The target is a DUF302 domain-containing protein from Caldilineaceae.

Target sequence: MDVASFIEETLLGLAGIPQIVDSMVNVEGPVADGFGFVDDALYLRFYFNERTGTTAFALIQSDERVWGIDCDNRRGWHLHPVDAAQRHEPSDPKTIGEIMGLIAAALEAIVSSAS

Starting nanobody (each chain numbered sequentially): QVQLQESGGGLVQAGGSLRLSCAASGQTSSIYFMGWFRQAPGKEREFVALISLSSGSTYYADSVQGRFTISRDNAETTVYLQMNSLKPEDTAVYYCAAKALTGSGVIRLRAYWGQGTQVTVSS

The predicted pose of the binder on its target:
Amino acid sequence: MDVASFIEETLLGLAGIPQIVDSMVNVEGPVADGFGFVDDALYLRFYFNERTGTTAFALIQSDERVWGIDCDNRRGWHLHPVDAAQRHEPSDPKTIGEIMGLIAAALEAIVSSAS
Amino acid sequence: QVQLQESGGGLVQAGGSLRLSCAASGQTSSIYFMGWFRQAPGKEREFVALISLSSGSTYYADSVQGRFTISRDNAETTVYLQMNSLKPEDTAVYYCAAKALTGSGVIRLRAYWGQGTQVTVSS
């Protein structure tokens, strides 16, 4: 996957998540990094490096990671589940579309519990 | 700034068809995606369909794939949702949405919403 395909698939996936009100991405060479904002305290961070395949998505609430999924060459795919974001659970490889589904589910859980 | 106006909602029997329209106005040249979401009573708003205005590519929720078709008017920034083989579970308020470029520099997309149109599918 190249950075252009990553950006297109990610922005498309975020466009399908109704809680995401604003998104942005910066590109420098082989690297894309950006944000998907829900509100002042809750946002998605994402990163992709096409040369290494390093991929990361993290939901941040009040400056703490509350969910994440990432992959690098040393560790492979890992999940940081909503109920235990400090844990590193091995995961099968994911497409961007599958990751967008996981993000949507995690956001639904977080927003529902924040009342 | 972008304003969205939906139309075409109504009451239809199961197995019937309905066509929704969404007209965009304002800074429409900045719109990158347009699409449809829906919200049934007591449920969260969910994705239905999306079209890229740059590529023309279309995308659907699994629950509507093969029954719904999103399309656009070539001359104006208007999108349509053709809903065929309607089921009672399609009953919802349908919202038009747009993601539009804002500012300069990095790629930044902001969400805009219409007020919604009611679709009711009777069994």

Every structure here is a computed model of target and binder, and every outcome is predicted from those models, not measured.

The first mutant makes two replacements in the binder's CDR3, Ile107→Thr and Arg108→Asn. Ile107 pairs backbones with the target's strand residue Val25 and packs against it, while Arg108 lies against the target's Asp22 and Met24 and forms a salt bridge with the aspartate. The pair is predicted to weaken binding greatly, and the model finds no reliable placement. Losing either a greasy side chain or a charge could be responsible. The starting design remains the parent, the best design so far.

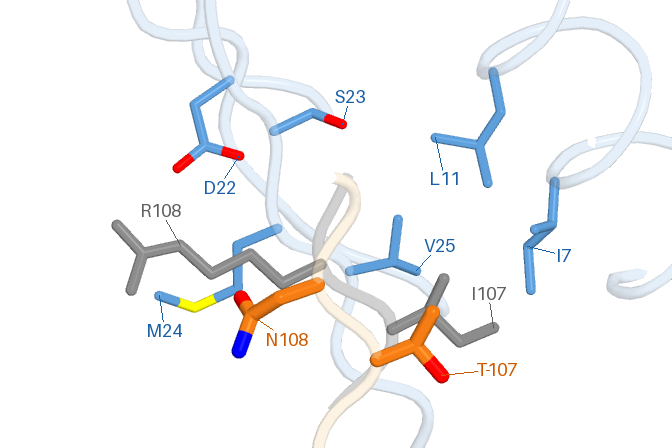
Ile107→Thr and Arg108→Asn near the target's Asp22, Met24 and Val25, with old side chains gray, new ones orange and target residues blue. Throughout, dashed lines are the polar contacts of just the one model drawn; the text goes by what most predictions agree on, which may be fewer bonds.

Next, Val106→Pro, at a CDR3 residue touching the target's Asn26, is combined with Arg108→Ser, at the arginine bridging to Asp22. Computed binding goes up, and this mutant becomes the parent. Pro106 still meets Asn26, Ser108 only grazes the target's Ser23 and Met24, and the binder's Tyr59 loses contact with the target's Leu12. Asp22 now has a salt bridge from the binder's Arg110, which may make Arg108 dispensable. Proline may also stiffen the loop, but neither replacement can be credited alone.

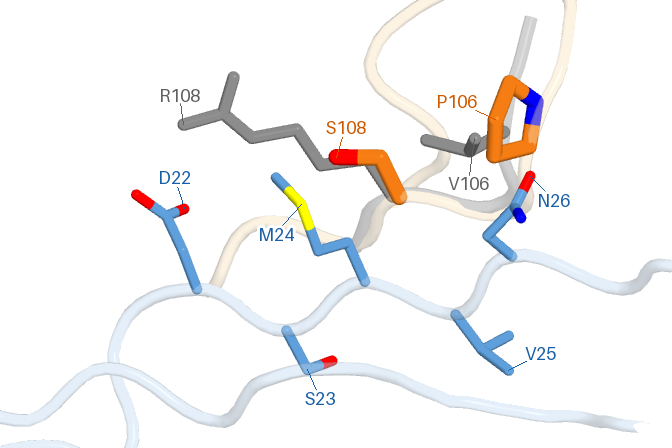
Val106→Pro and Arg108→Ser along the target's Asp22 to Asn26.

Tyr32→Asn alters a CDR1 residue with no steady target contact, and Pro106→Tyr alters the proline resting on Asn26. By the model, this mutant is far less likely to bind, and its position is uncertain. A bulky ring may not suit the loop at 106, or Tyr32 may support the nanobody's own structure.

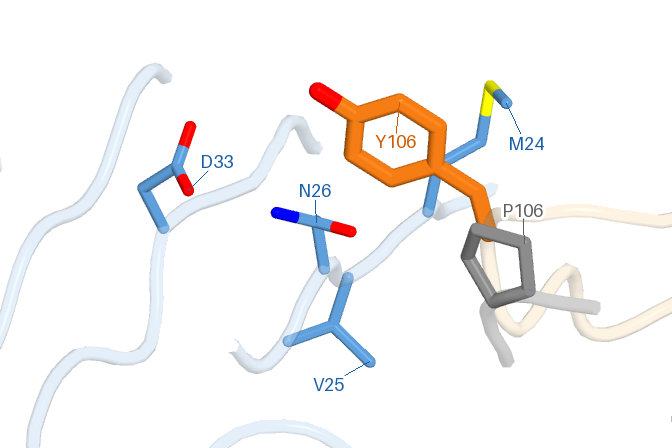
Pro106→Tyr near the target's Met24, Val25, Asn26 and Asp33.

Ile107→Val shortens the side chain against Val25, while Arg110→His replaces Asp22's salt-bridge partner in CDR3. Together they are expected to hurt badly, and no dependable complex emerges. Histidine is shorter than arginine and mostly uncharged at neutral pH, so a lost bridge is a plausible cause, though valine may contribute.

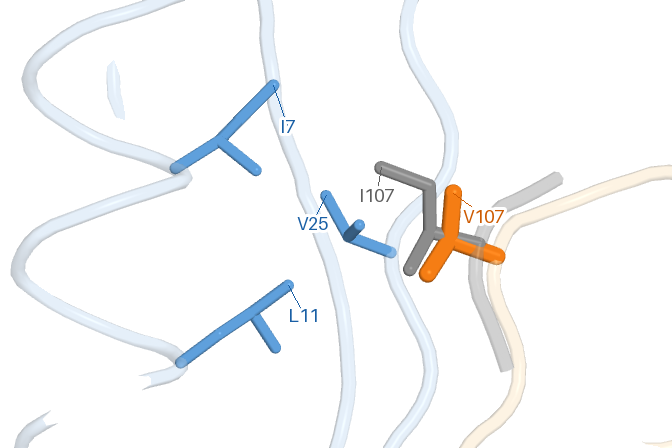
Ile107→Val near the target's Ile7, Leu11 and Val25.

Another mutant joins Ile107→Pro, at the residue paired with Val25, to Ser108→Ile, at the serine skimming Ser23 and Met24. Computed binding stays about level, and the parent is kept. Proline, which has no backbone NH, gives up the Val25 pairing and only brushes Ser23 and Met24, while Pro106 leaves Asn26. However, Ile108 packs on Asp22 and Met24, Arg110 adds packing on Asp22, and Tyr59 regains Leu12. Gains and losses may cancel.

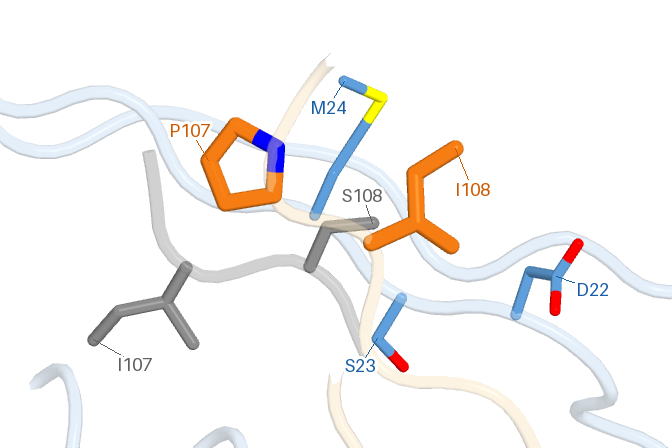
Ile107→Pro and Ser108→Ile by the target's Asp22, Ser23 and Met24, with the old binder laid onto the new pose.

Tyr32→Trp enlarges the CDR1 residue that lacks a steady contact, and Ser108→Tyr enlarges the serine beside Met24. The mutant is expected to bind about as well as the parent, which stays. Trp32 reaches the target's helix at Leu11, and Tyr108 hydrogen-bonds to Asp22 and packs on it and Met24. Tyr59 regains Leu12 and Arg110 packs on Asp22, but Ile107 stops packing on Val25. Extra contacts do not necessarily raise predicted affinity.

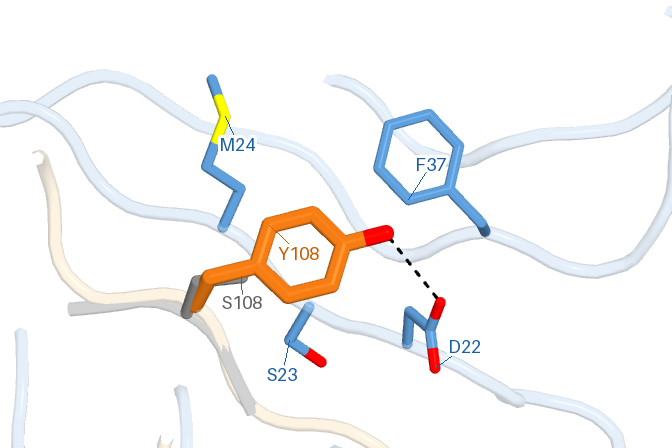
Ser108→Tyr near the target's Asp22, Ser23, Met24 and Phe37.

Leu50→Lys changes a CDR2 residue lying on the target's helix at Leu12 and Ala15, and Ser108→Asn changes the lightly engaged serine. Computed binding drops sharply, with no trustworthy pose. Burying a charge against a nonpolar patch is costly, which makes lysine the likelier cause, but asparagine at 108 has now appeared in two poor mutants and cannot be cleared.

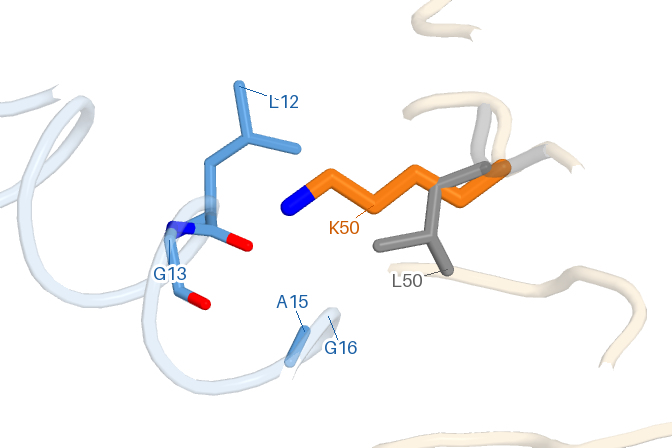
Leu50→Lys by the target's Leu12, Gly13, Ala15 and Gly16, with the mutant laid onto the parent's pose.

Ala111→Pro is made alone, at a CDR3 residue that packs on the target's Val21 and hydrogen-bonds to it, backbone to backbone. The replacement is predicted to weaken binding severely, and the model cannot settle on a complex. Proline's missing NH and constrained backbone probably disrupt the strand pairing, which seems less forgiving here than at 107.

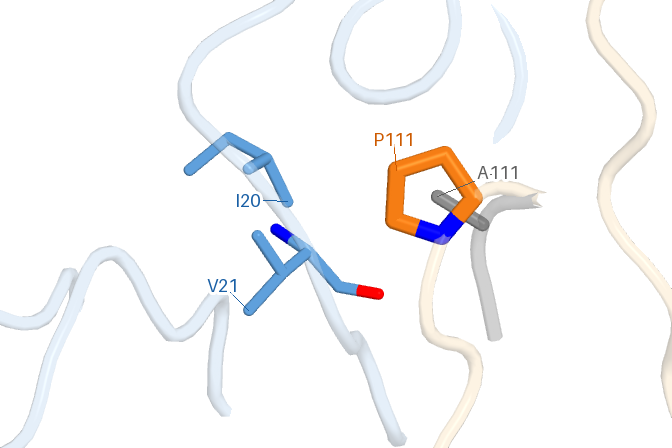
Ala111→Pro beside the target's Ile20 and Val21, with the mutant laid onto the parent's pose.

Lys99→Thr comes with Ser108→Glu. Lys99, in CDR3, packs on the target's Ala15 and hydrogen-bonds to the backbone of its Ile20, whereas Ser108 makes only glancing contact. This mutant is expected to be a much weaker binder, and its placement is unresolved. Threonine is probably too short to reach Ile20, and glutamate may be repelled by Asp22.

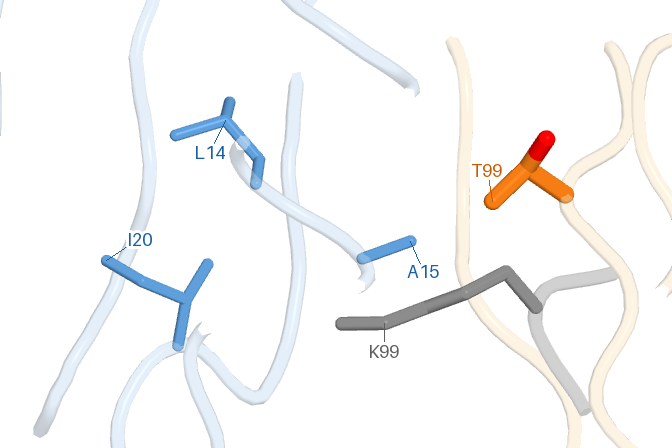
Lys99→Thr near the target's Leu14, Ala15 and Ile20.

Phe33→Leu replaces a CDR1 ring that covers the target's Leu11, Leu12 and Ala15. Computed binding falls steeply, leaving no convincing pose. Leucine is also hydrophobic, so this helix face probably needs the size and flat shape of the ring as well.

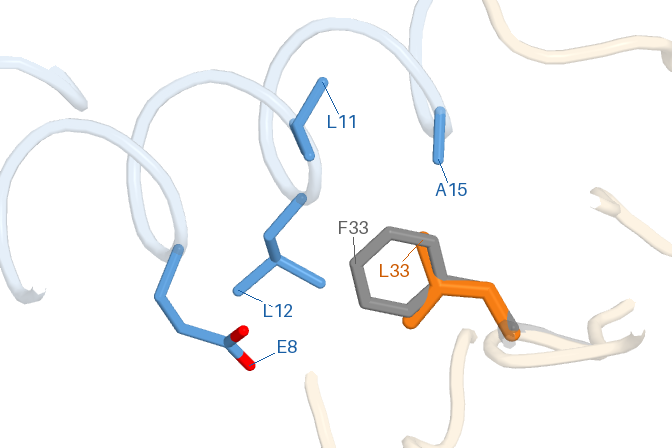
Phe33→Leu against the target's Glu8, Leu11, Leu12 and Ala15, with the mutant laid onto the parent's pose.

Arg110→Met exchanges the residue bridging to Asp22 for a long, neutral one. The model makes this mutant far less likely to bind and gives it no firm position. With nothing else changed, the result suggests that a long side chain is not enough without arginine's charged head.

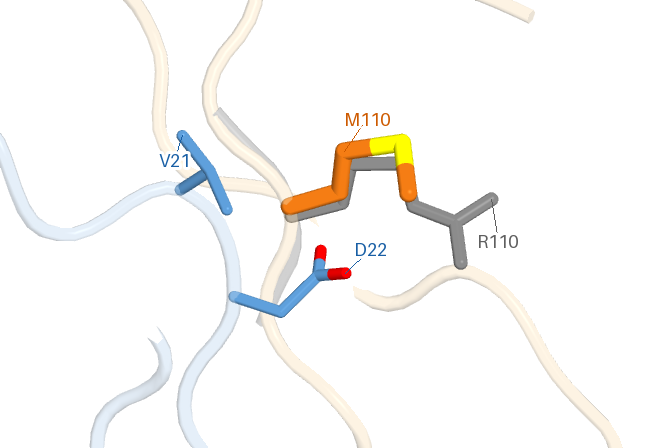
Arg110→Met near the target's Val21 and Asp22, with the mutant laid onto the parent's pose.

Ser52→Lys alters a CDR2 residue with no steady target contact. It is predicted to strengthen binding, and the mutant becomes the parent. Lys52 forms a salt bridge with Glu8 on the target's helix, Tyr59 returns to Leu12, and Ile107 loses its packing on Val25 while keeping the backbone bond. The gain probably comes from lysine reaching an acid that serine could not.

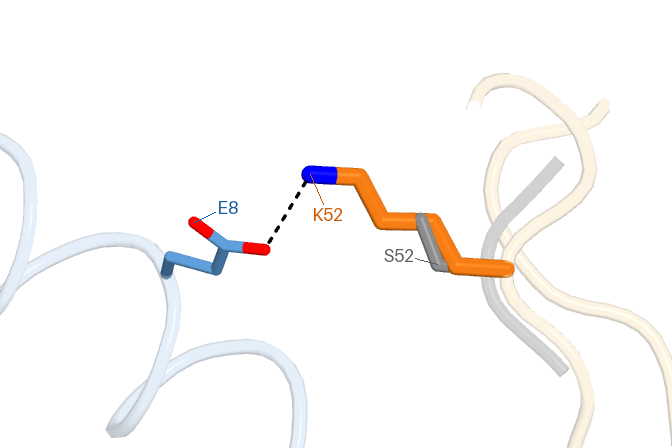
Ser52→Lys beside the target's Glu8.

Ser108→Tyr, at the serine near Met24, is now paired with Arg110→Asn, at the bridge to Asp22. The combination is expected to hurt greatly. The binder shifts, with Tyr108 packing on Met24 and Asn110 hydrogen-bonding to Asp22. Pro106 leaves Asn26, and the framework's Trp113 leaves the target's Pro18. Since Tyr108 was tolerated in an earlier pair, the likelier problem is that a neutral hydrogen bond cannot stand in for the salt bridge.

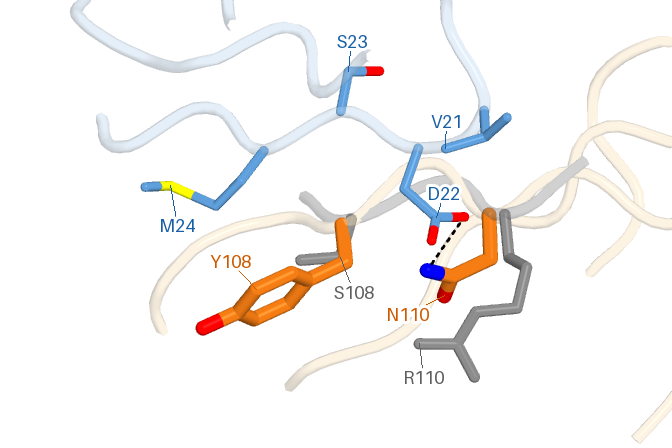
Ser108→Tyr and Arg110→Asn along the target's Val21 to Met24.

Tyr59→Met replaces the CDR2 ring on Leu12, and Ile107→Thr replaces the residue backbone-bonded to Val25. Computed binding goes far down, and no reliable complex forms in the model. Methionine may cover Leu12 poorly, or polar threonine may be ill suited beside Val25.

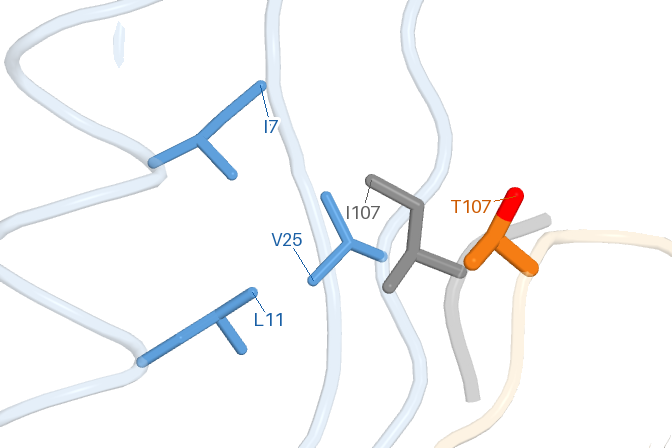
Ile107→Thr near the target's Ile7, Leu11 and Val25.

Arg110→Gln puts an amide in place of the charge facing Asp22. This mutant is expected to be a far weaker binder, with no well-defined pose. Glutamine can donate hydrogen bonds but is uncharged, so, like the other replacements at 110, it points to a need for positive charge.

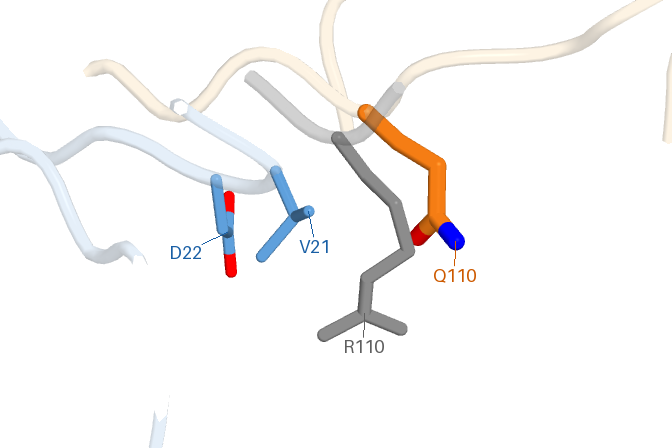
Arg110→Gln near the target's Val21 and Asp22.

Tyr59→Glu, at the ring touching Leu12, is combined with Ile107→Val, at the residue paired with Val25. The pair is predicted to weaken binding substantially, and the model cannot place the binder with confidence. Glutamate is a poor match for a leucine on an acidic helix, but valine at 107 also featured in an earlier poor mutant, so the cause remains open.

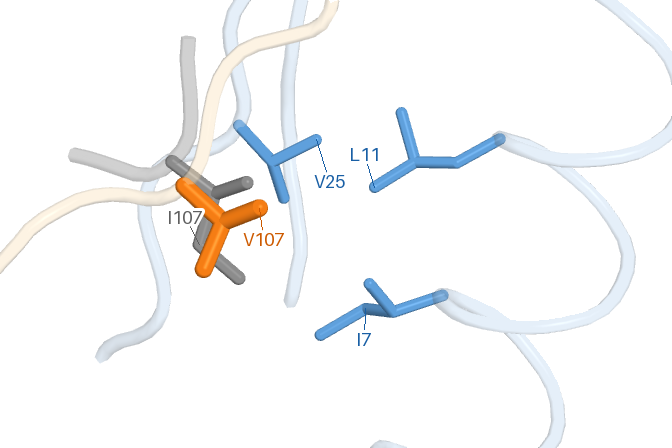
Ile107→Val beside the target's Ile7, Leu11 and Val25.

The best design carries Ser52→Lys, Val106→Pro and Arg108→Ser. It is predicted to bind far more strongly than the starting nanobody, and its interface is modeled with confidence.

Final sequence: QVQLQESGGGLVQAGGSLRLSCAASGQTSSIYFMGWFRQAPGKEREFVALIKLSSGSTYYADSVQGRFTISRDNAETTVYLQMNSLKPEDTAVYYCAAKALTGSGPISLRAYWGQGTQVTVSS

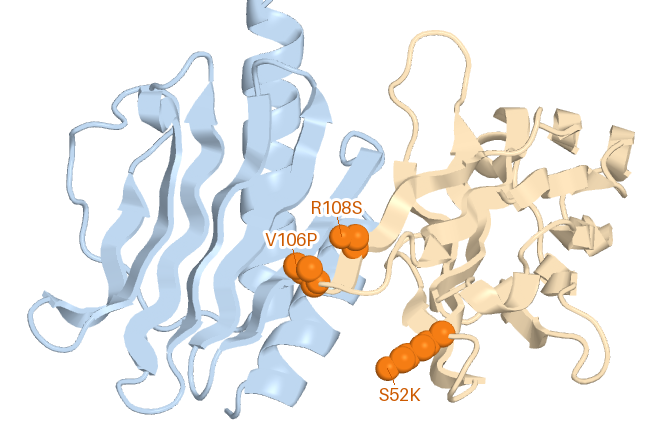
The whole final complex, with the target pale blue, the binder pale orange and the side chains that differ from the start as orange spheres.

Against this target, the predictions favor a binder that covers the helix with nonpolar side chains and pairs with the neighboring strand. On the helix, the target's Leu11, Leu12 and Ala15 appear to need the binder's Phe33 ring, accompanied by Leu50, Tyr59 and Leu109. The framework's Phe37, Arg45, Phe47 and Trp113, never varied here, cover the target's Gly16 and Pro18, and Lys99 reaches the backbone of its Ile20. Along the strand, the binder's Ala111, Leu109 and Ile107 make backbone bonds to the target's Val21, Ser23 and Val25, with Pro106 resting on its Asn26.

The predictions also favor long, positive side chains opposite two target acids: Arg110 for Asp22 and Lys52 for Glu8. Position 108 is more permissive, accepting serine, isoleucine or tyrosine in suitable combinations. The clearest things to avoid are a neutral residue at 110, proline at 111 and shrinking Phe33 to leucine. Charges at 50 or 59, a short residue at 99, and valine or threonine at 107 also look unfavorable, though each was tried only alongside another replacement.